User: How can a nanobody cover exposed aromatic rings while also fitting a neighboring patch where greasy side chains mix with acids and backbone groups? That is the problem at this site on a polymerase nucleotidyl transferase domain-containing protein from Cyanophyceae.

Target: MRKLDALKLVKSHQEELQKLGVKSLNLFGSVARDQANSQSDVDILVELDESIGFFDFFRIKHYLEDLFQCPVDLGTVDALKEHLRQPILEEAIHVF

Starting nanobody: QVQLVESGGGLVQAGDSLRLSCAASGRTSSIEDMAWFRQAPGKEREFVAAISLSDGETYYADSVRGRFTISKDNAKNTVNLRMNSLKSEDTAIYYCAAPLGGGAYGGRFWEGPGYWGQGTQVTVSS

Folding the sequences together gives this model.
């Protein structure tokens, strides 16, 4: 998926994502670098409402996978492995 | 401040059943959900099943849906995984986890906040 297509797709569904508990969303990885191919996952960082638990997280992941029609690798900043946190945050592209 | 101890692993034949248990101790009042993950040699740790400790809602990975059943015993602070119709592909170290909120656990990028057990080996021979 091209970077600009991913940005447009997520932005056009912002209200639905916010209703699911997503406060903010960043793209990272190959899509954010505009280097993705048809086999690439979409790598996503989110900030979630405090009420969002483990099960709500799966609902958000499935919503995004349906939206992109491909696997989504979803997580929060505090879930990142320590040595990956700064490099990923530096490449991340803020959507909303 | 939370400790998770798995038990019940072992060597079984394909088609057999096995029951894993996870006992939670310590300051367990902050735990809302419990989950099982597994890691086969040379592979990333993967999600298996989860249960809500409050309402008993369950969720399963597609690879185990219909074969595995997660259940809870709140009186004993334990979560169980009954594994039926075991396949060689189910061979892995099985970890109990207590996630602290939303987020990802395992895989390429994620180490998620929460507690992990030490794991119990399940080996399924053909």
């Amino acid at each position: 998926m091209r970077k600009l297509d991913a940005l447009k797709l997520v932005k056009s569904h912002q209200e639905e994502l916010q209703k699911l508990g997503v406060k903010s969303l960043n793209l990272f990885g190959s899509v954010a670098r505009d280097q993705a191919n048809s086999q690439s996952d979409v790598d996503i960082l989110v900030e979630l409402d405090e009420s969002i638990g483990f099960f709500d997280f799966f609902r958000i992941k499935h919503y995004l996978e349906d939206l992109f029609q491909c696997p989504v690798d979803l997580g929060t900043v505090d879930a990142l492995k320590e040595h990956l946190r700064q490099p990923i945050l530096e490449e991340a592209i803020h959507v909303f | 401040q939370v400790q998770l101890v798995e038990s019940g692993g072992g060597l079984v034949q394909a088609g057999d059943s096995l029951r894993l248990s996870c006992a939670a101790s310590g300051r367990t009042s902050s735990i809302e959900d419990m989950a099982w993950f597994r890691q086969a040699p040379g592979k990333e740790r993967e999600f298996v099943a989860a249960i809500s400790l409050s309402d008993g809602e369950t969720y399963y990975a597609d690879s185990v849906r219909g074969r595995f059943t997660i259940s809870k015993d709140n009186a004993k602070n334990t979560v169980n995984l009954r594994m039926n119709s075991l396949k060689s592909e189910d061979t892995a170290i099985y970890y109990c986890a207590a996630p602290l909120g939303g987020g990802a656990y395992g895989g390429r990028f994620w180490e998620g906040p929460g507690y992990w057990g030490q794991g119990t080996q399940v080996t399924v021979s053909s």

Model: The structures and binding changes described here all come from computational prediction, not laboratory measurement. Numbering runs sequentially along each chain, without an antibody scheme.

Initially, the binder's framework and all three CDR loops surround target Phe54, Phe55 and Phe58 on a helix. CDR3 also reaches the mixed patch, setting its Trp110 against target Phe28, Leu45 and the Asp73 to Gly75 strand, and bonding to the backbone of target Ala79 and Lys81. Each variant edits the incumbent, the best binder so far.

User: What about Ser52 to Asp and Tyr59 to Glu in CDR2, with Glu111 to Leu in CDR3?

Model: This variant ranks lower than the start. Originally, Ser52 grazes target Phe55, Tyr59 lies against Phe55, Phe58 and His62, and Glu111 meets target Ala79 and Lys81. No reliable pose emerges afterward, so a penalty for placing acids beside aromatic rings is only an inference.

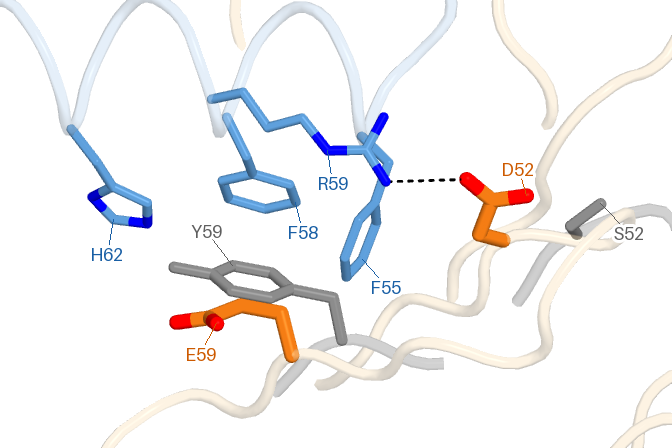
Tyr59 to Glu and Ser52 to Asp, with old side chains gray, new ones orange, and target Phe55, Phe58, Arg59 and His62 blue. In every panel, a dashed line is a polar contact in that particular model; the discussion ignores those that don't recur across predictions.

User: And Glu57 to Arg in CDR2, with Gly107 to Ile and Pro113 to Asp in CDR3?

Model: It scores far below the start. Glu57 forms a salt bridge with target Arg59, and Pro113 rests on target Asp78 and Ala79, so both replacements could bring like charges together. The new pose is uncertain, however, and the glycine edit could also be responsible.

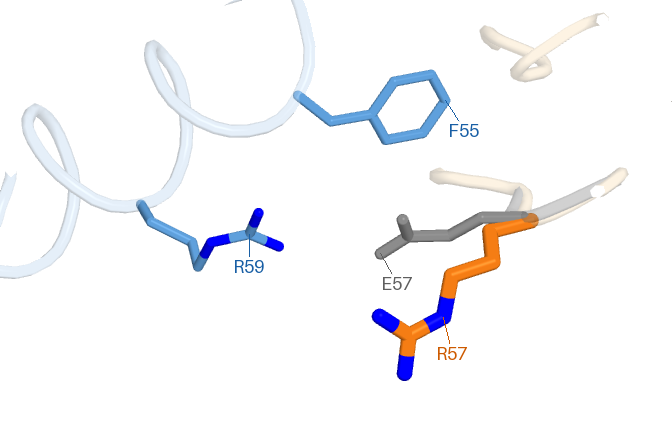
Glu57 to Arg, overlaid on the earlier pose, beside target Phe55 and Arg59.

User: What does Gly107 to Ala do alone?

Model: It is expected to hurt greatly. The backbone of Gly107 hydrogen-bonds to target Lys81, and the variant cannot be placed with confidence. Perhaps the loop needs a shape or tight clearance that only glycine allows.

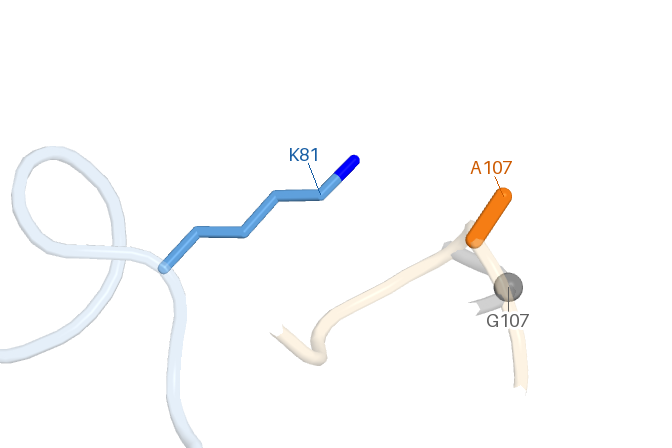
Gly107 to Ala beside target Lys81.

User: How about Phe109 to Leu in CDR3?

Model: This ranks higher and becomes the incumbent. Phenylalanine contacts target Phe28, Asp43, Asp73 and Ile88, whereas leucine settles against target Phe28 and Leu84, keeping the backbone bond to Lys81. A smaller hydrophobe may fit without crowding the acids. Meanwhile, binder Glu44 gains a salt bridge to target Lys81, and binder Arg108 loses one to target Asp43.

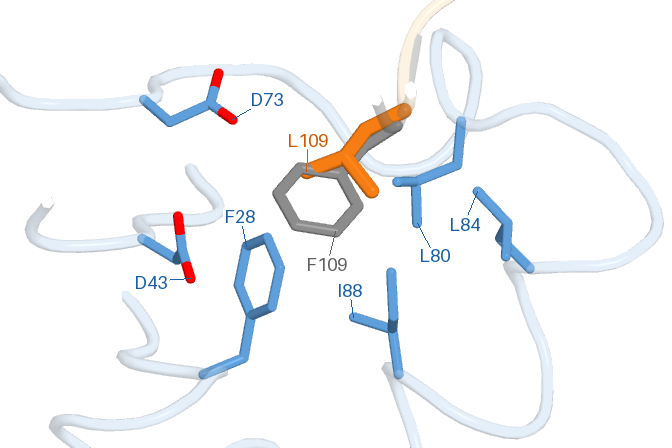
Phe109 to Leu among target Phe28, Asp43, Asp73, Leu84 and Ile88.

User: What about Asp33 to Asn in CDR1, with Ser52 to Arg and Glu111 to Asp?

Model: Together they are predicted to stabilize the complex, and all carry forward. Position 33 still touches target Phe54 and Phe55, position 52 touches Phe55, and position 111 keeps its backbone bond to target Ala79. Neutral asparagine may suit the rings better than an acid, but the contacts give no clear explanation: Arg52 approaches the like charge of target Arg59, and binder Leu109 loses target Leu84.

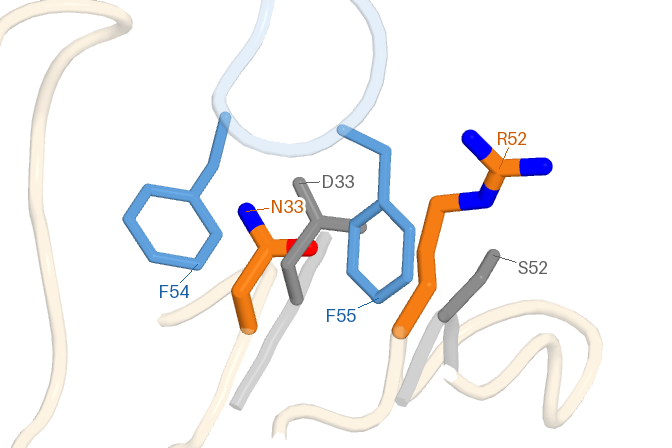
Asp33 to Asn and Ser52 to Arg beside target Phe54 and Phe55.

User: And Gly102 to Ser with Ala104 to Gly, both in CDR3?

Model: The pair scores above the incumbent and replaces it. Ser102 fits against target Ile52 and Gly53, which glycine only skims, while Gly104 gives up alanine's packing against target Phe57. The gain could reflect new contact, a more accommodating loop, or both.

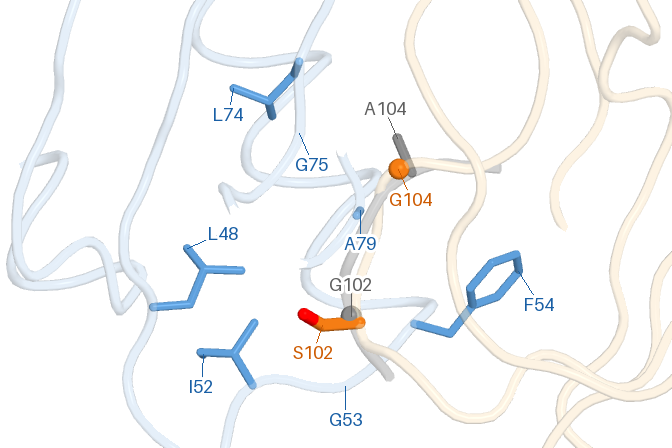
Gly102 to Ser and Ala104 to Gly near target Ile52, Gly53, Leu74 and Gly75.

User: What happens with Arg52 to Trp plus Gly103 to Ala in CDR3?

Model: The variant ranks far lower. Position 52 stays against target Phe55, now without the charge near Arg59, and position 103 still only brushes target Phe57, Thr76 and Ala79. These contacts do not explain the drop.

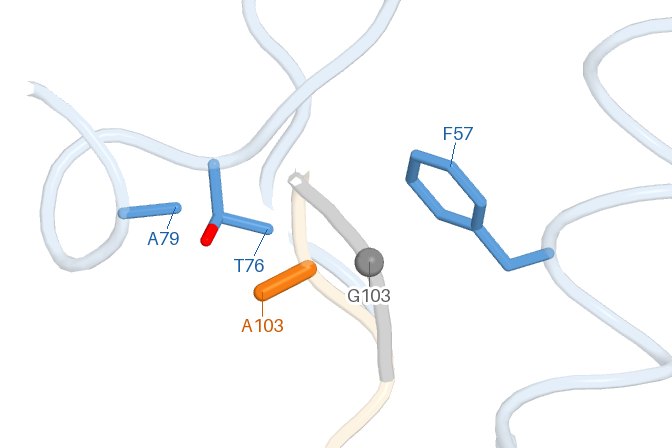
Gly103 to Ala near target Phe57, Thr76 and Ala79.

User: How about Tyr59 to Phe, with Arg108 to Tyr and Trp110 to Arg in CDR3?

Model: These are predicted to destabilize the complex severely. Phe59 keeps tyrosine's partners, and Tyr108 picks up target Phe28, Asp43, Leu84 and Ile88. But Arg110 abandons tryptophan's broad packing and its hydrogen bond to target Asp73, lying instead by target Asp78 and Ala79, near positive Arg85. Binder Leu109 and Asp111 also lose their backbone bonds. Losing the indole anchor is the likeliest cause, though it is not isolated.

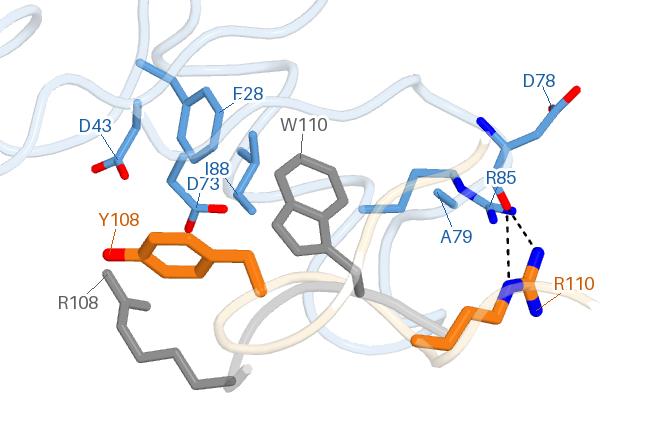
Trp110 to Arg and Arg108 to Tyr among target Phe28, Asp73, Asp78, Ala79 and Arg85.

User: And Ser102 to Ile, Tyr105 to Phe and Asp111 to Ile, all in CDR3?

Model: They score far below the incumbent. Ile102 keeps serine's partners, Phe105 extends from target Phe54 to Phe57 and Phe58, and Ile111 adds packing along target Ala79 to Lys81. Framework Phe47 of the binder, however, loses target Phe54. The added hydrophobic contact may come at the expense of the existing fit.

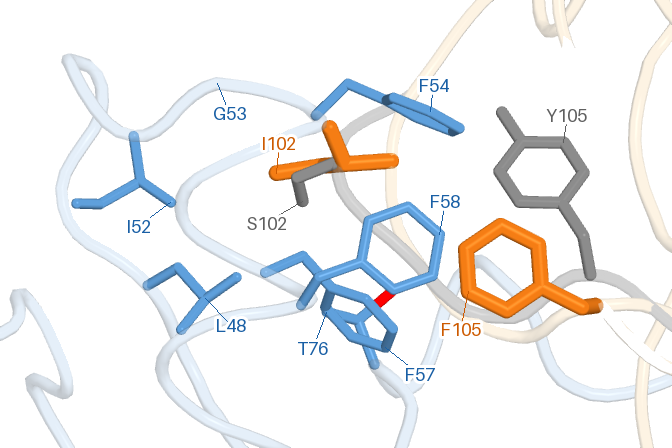
Ser102 to Ile and Tyr105 to Phe near target Ile52, Gly53, Phe54, Phe57 and Phe58.

User: What of Gly104 to Ala, Arg108 to Pro and Leu109 to Tyr?

Model: This combination is expected to hurt. Ala104 regains target Phe57, while Pro108 loses arginine's backbone bond to target Lys81. Tyr109 reaches the same partners as the original phenylalanine and hydrogen-bonds to target Asp43. Added bulk or a stiffer loop could outweigh that bond.

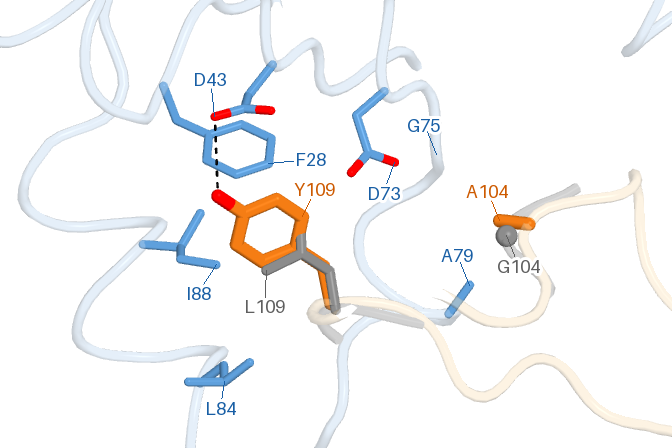
Leu109 to Tyr and Gly104 to Ala near target Phe28, Asp43, Asp73, Gly75 and Ile88.

User: And Leu100 to Arg in CDR3, with Arg108 to Pro and Leu109 to His?

Model: That ranks much lower. Position 100 has no consistent target contact either way, and Pro108 here retains the bond to target Lys81. His109 keeps target Phe28 and adds Leu84, Ile88 and a hydrogen bond to Asp73. The contacts leave the decline unexplained, though burying a polar ring or constraining the loop might be costly.

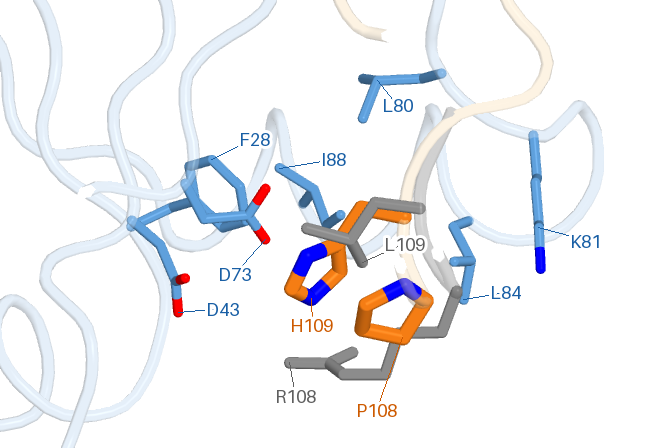
Leu109 to His and Arg108 to Pro among target Phe28, Asp73, Lys81, Leu84 and Ile88.

User: What about Tyr59 to Asp with Asp111 to Gly?

Model: A large destabilization is predicted. Asp59 touches target Phe55 and hydrogen-bonds to His62, but lacks tyrosine's packing against target Phe58 and His62. Gly111 preserves the backbone bond to target Ala79. Lost aromatic cover is a plausible cause, although glycine could also loosen CDR3.

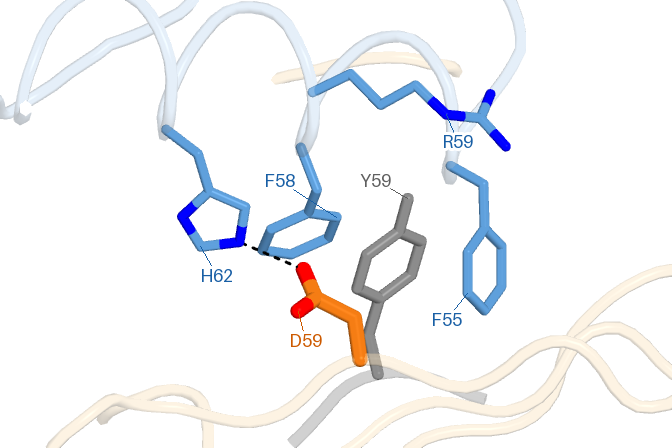
Tyr59 to Asp beside target Phe55, Phe58, Arg59 and His62.

User: How do Gly103 to Asn and Arg108 to Asn fare?

Model: They score below the incumbent. Asn103 turns glancing contacts into a hydrogen bond with target Thr76 and packing against Ala79, while Asn108 keeps the bond to target Lys81. Losing glycine's flexibility, or arginine's charge near the target's acids, may offset these gains.

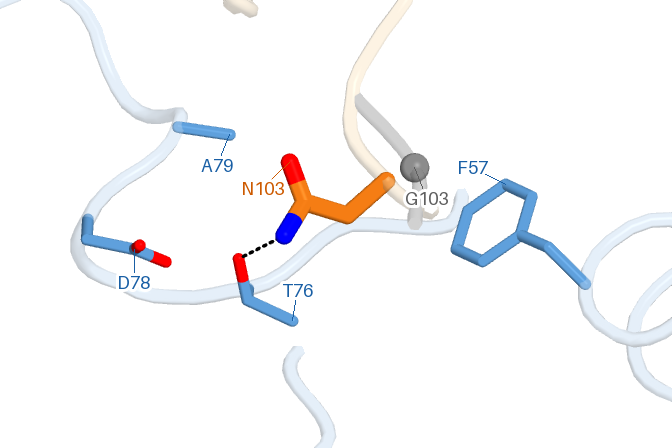
Gly103 to Asn near target Phe57, Thr76, Asp78 and Ala79.

User: And Gly104 to Phe by itself?

Model: It is expected to hurt substantially. Where glycine makes only faint contact, the ring presses against target Phe57 and Phe58. Binder Phe47 loses target Phe54 and binder Ser102 loses target Gly53, suggesting that bulk here pushes other contacts out of place.

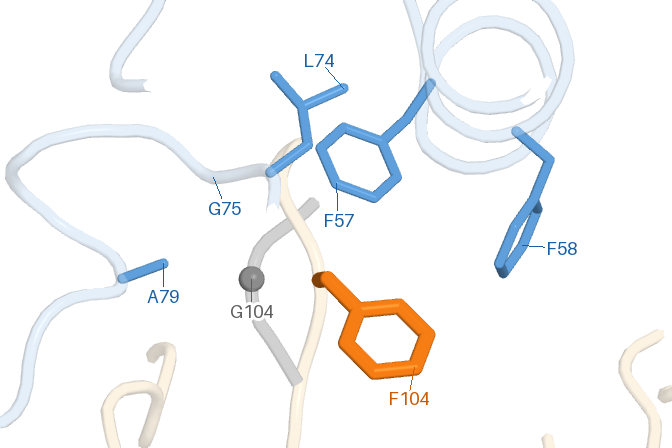
Gly104 to Phe among target Phe57, Phe58, Leu74, Gly75 and Ala79.

User: What about Arg52 to Trp with Arg108 to Asn?

Model: This variant scores far below the incumbent. Trp52 stays on target Phe55, while position 108 loses its backbone bond to target Lys81. Both Trp52 variants fall sharply, which casts suspicion on its bulk, but neither tests it alone.

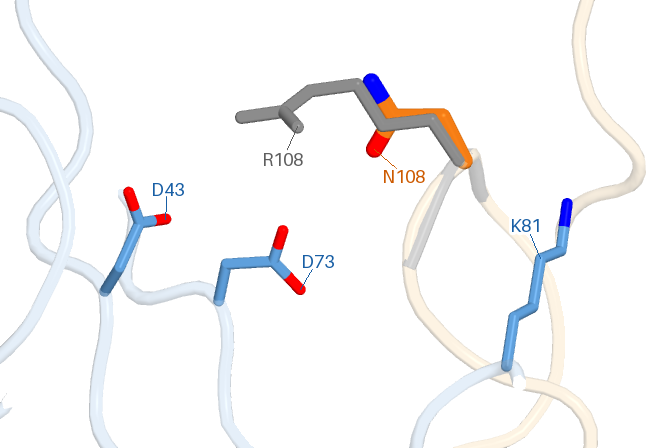
Arg108 to Asn near target Asp43, Asp73 and Lys81.

User: And Arg52 to Ser?

Model: It ranks about level, so the incumbent stays. Serine also touches target Phe55, without placing a charge near Arg59. Arginine therefore seems dispensable, and the earlier gain may owe more to binder Asn33, Asp111 or both.

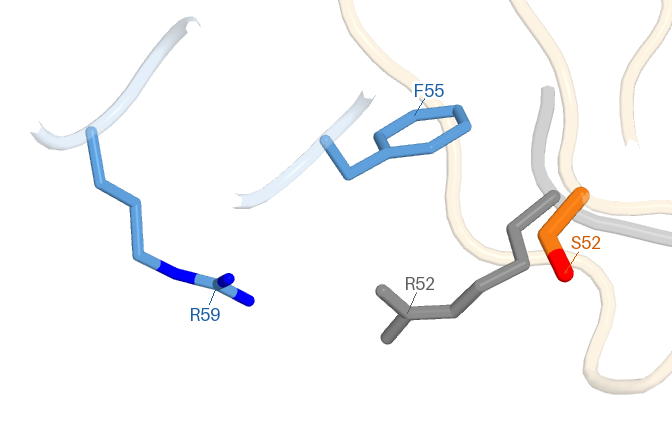
Arg52 to Ser beside target Phe55 and Arg59.

User: Which design is best overall, and what does this target want?

Model: The best carries Asp33 to Asn, Ser52 to Arg, Gly102 to Ser, Ala104 to Gly, Phe109 to Leu and Glu111 to Asp. It ranks far higher than the start, with moderate confidence in its predicted interface.

Final nanobody: QVQLVESGGGLVQAGDSLRLSCAASGRTSSIENMAWFRQAPGKEREFVAAIRLSDGETYYADSVRGRFTISKDNAKNTVNLRMNSLKSEDTAIYYCAAPLGSGGYGGRLWDGPGYWGQGTQVTVSS

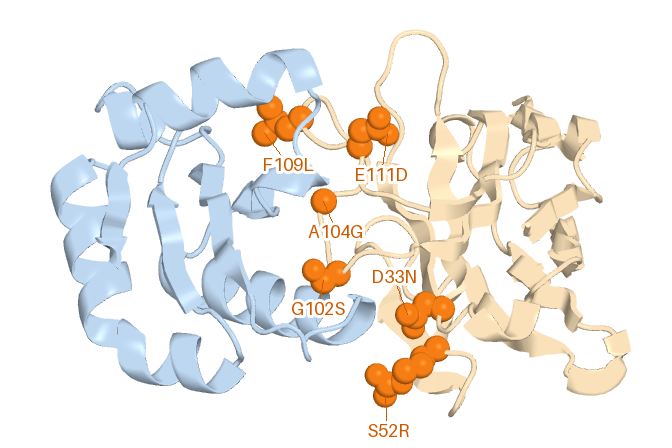
The whole final complex, with the target pale blue, the binder pale orange and side chains that differ from the start as orange spheres.

The predictions favor covering target Phe54, Phe55 and Phe58 with largely uncharged binder residues: aromatic Phe47, Tyr59 and Tyr105 alongside compact Asn33, Ala50 and Pro99. At the edge, binder Glu57 pairs with target Arg59.

At the mixed patch, they favor binder Trp110 for broad packing and a hydrogen bond to target Asp73, and Leu109, the only individually isolated improvement, against target Phe28. The backbones of binder Arg108, Leu109 and Asp111 hold target Lys81 and Ala79. Earlier in CDR3, small residues are preferred: serine at 102 and glycine at 103, 104 and 107.

The clearest things to avoid in the binder are even a methyl group at 107 and a large ring at 104. Combined edits also argue, less directly, against acids at 59, tryptophan at 52, and replacing Arg108 or Trp110. Extra contacts often accompany lower rankings here, so the predictions favor preserving the loop's fit over adding bulk.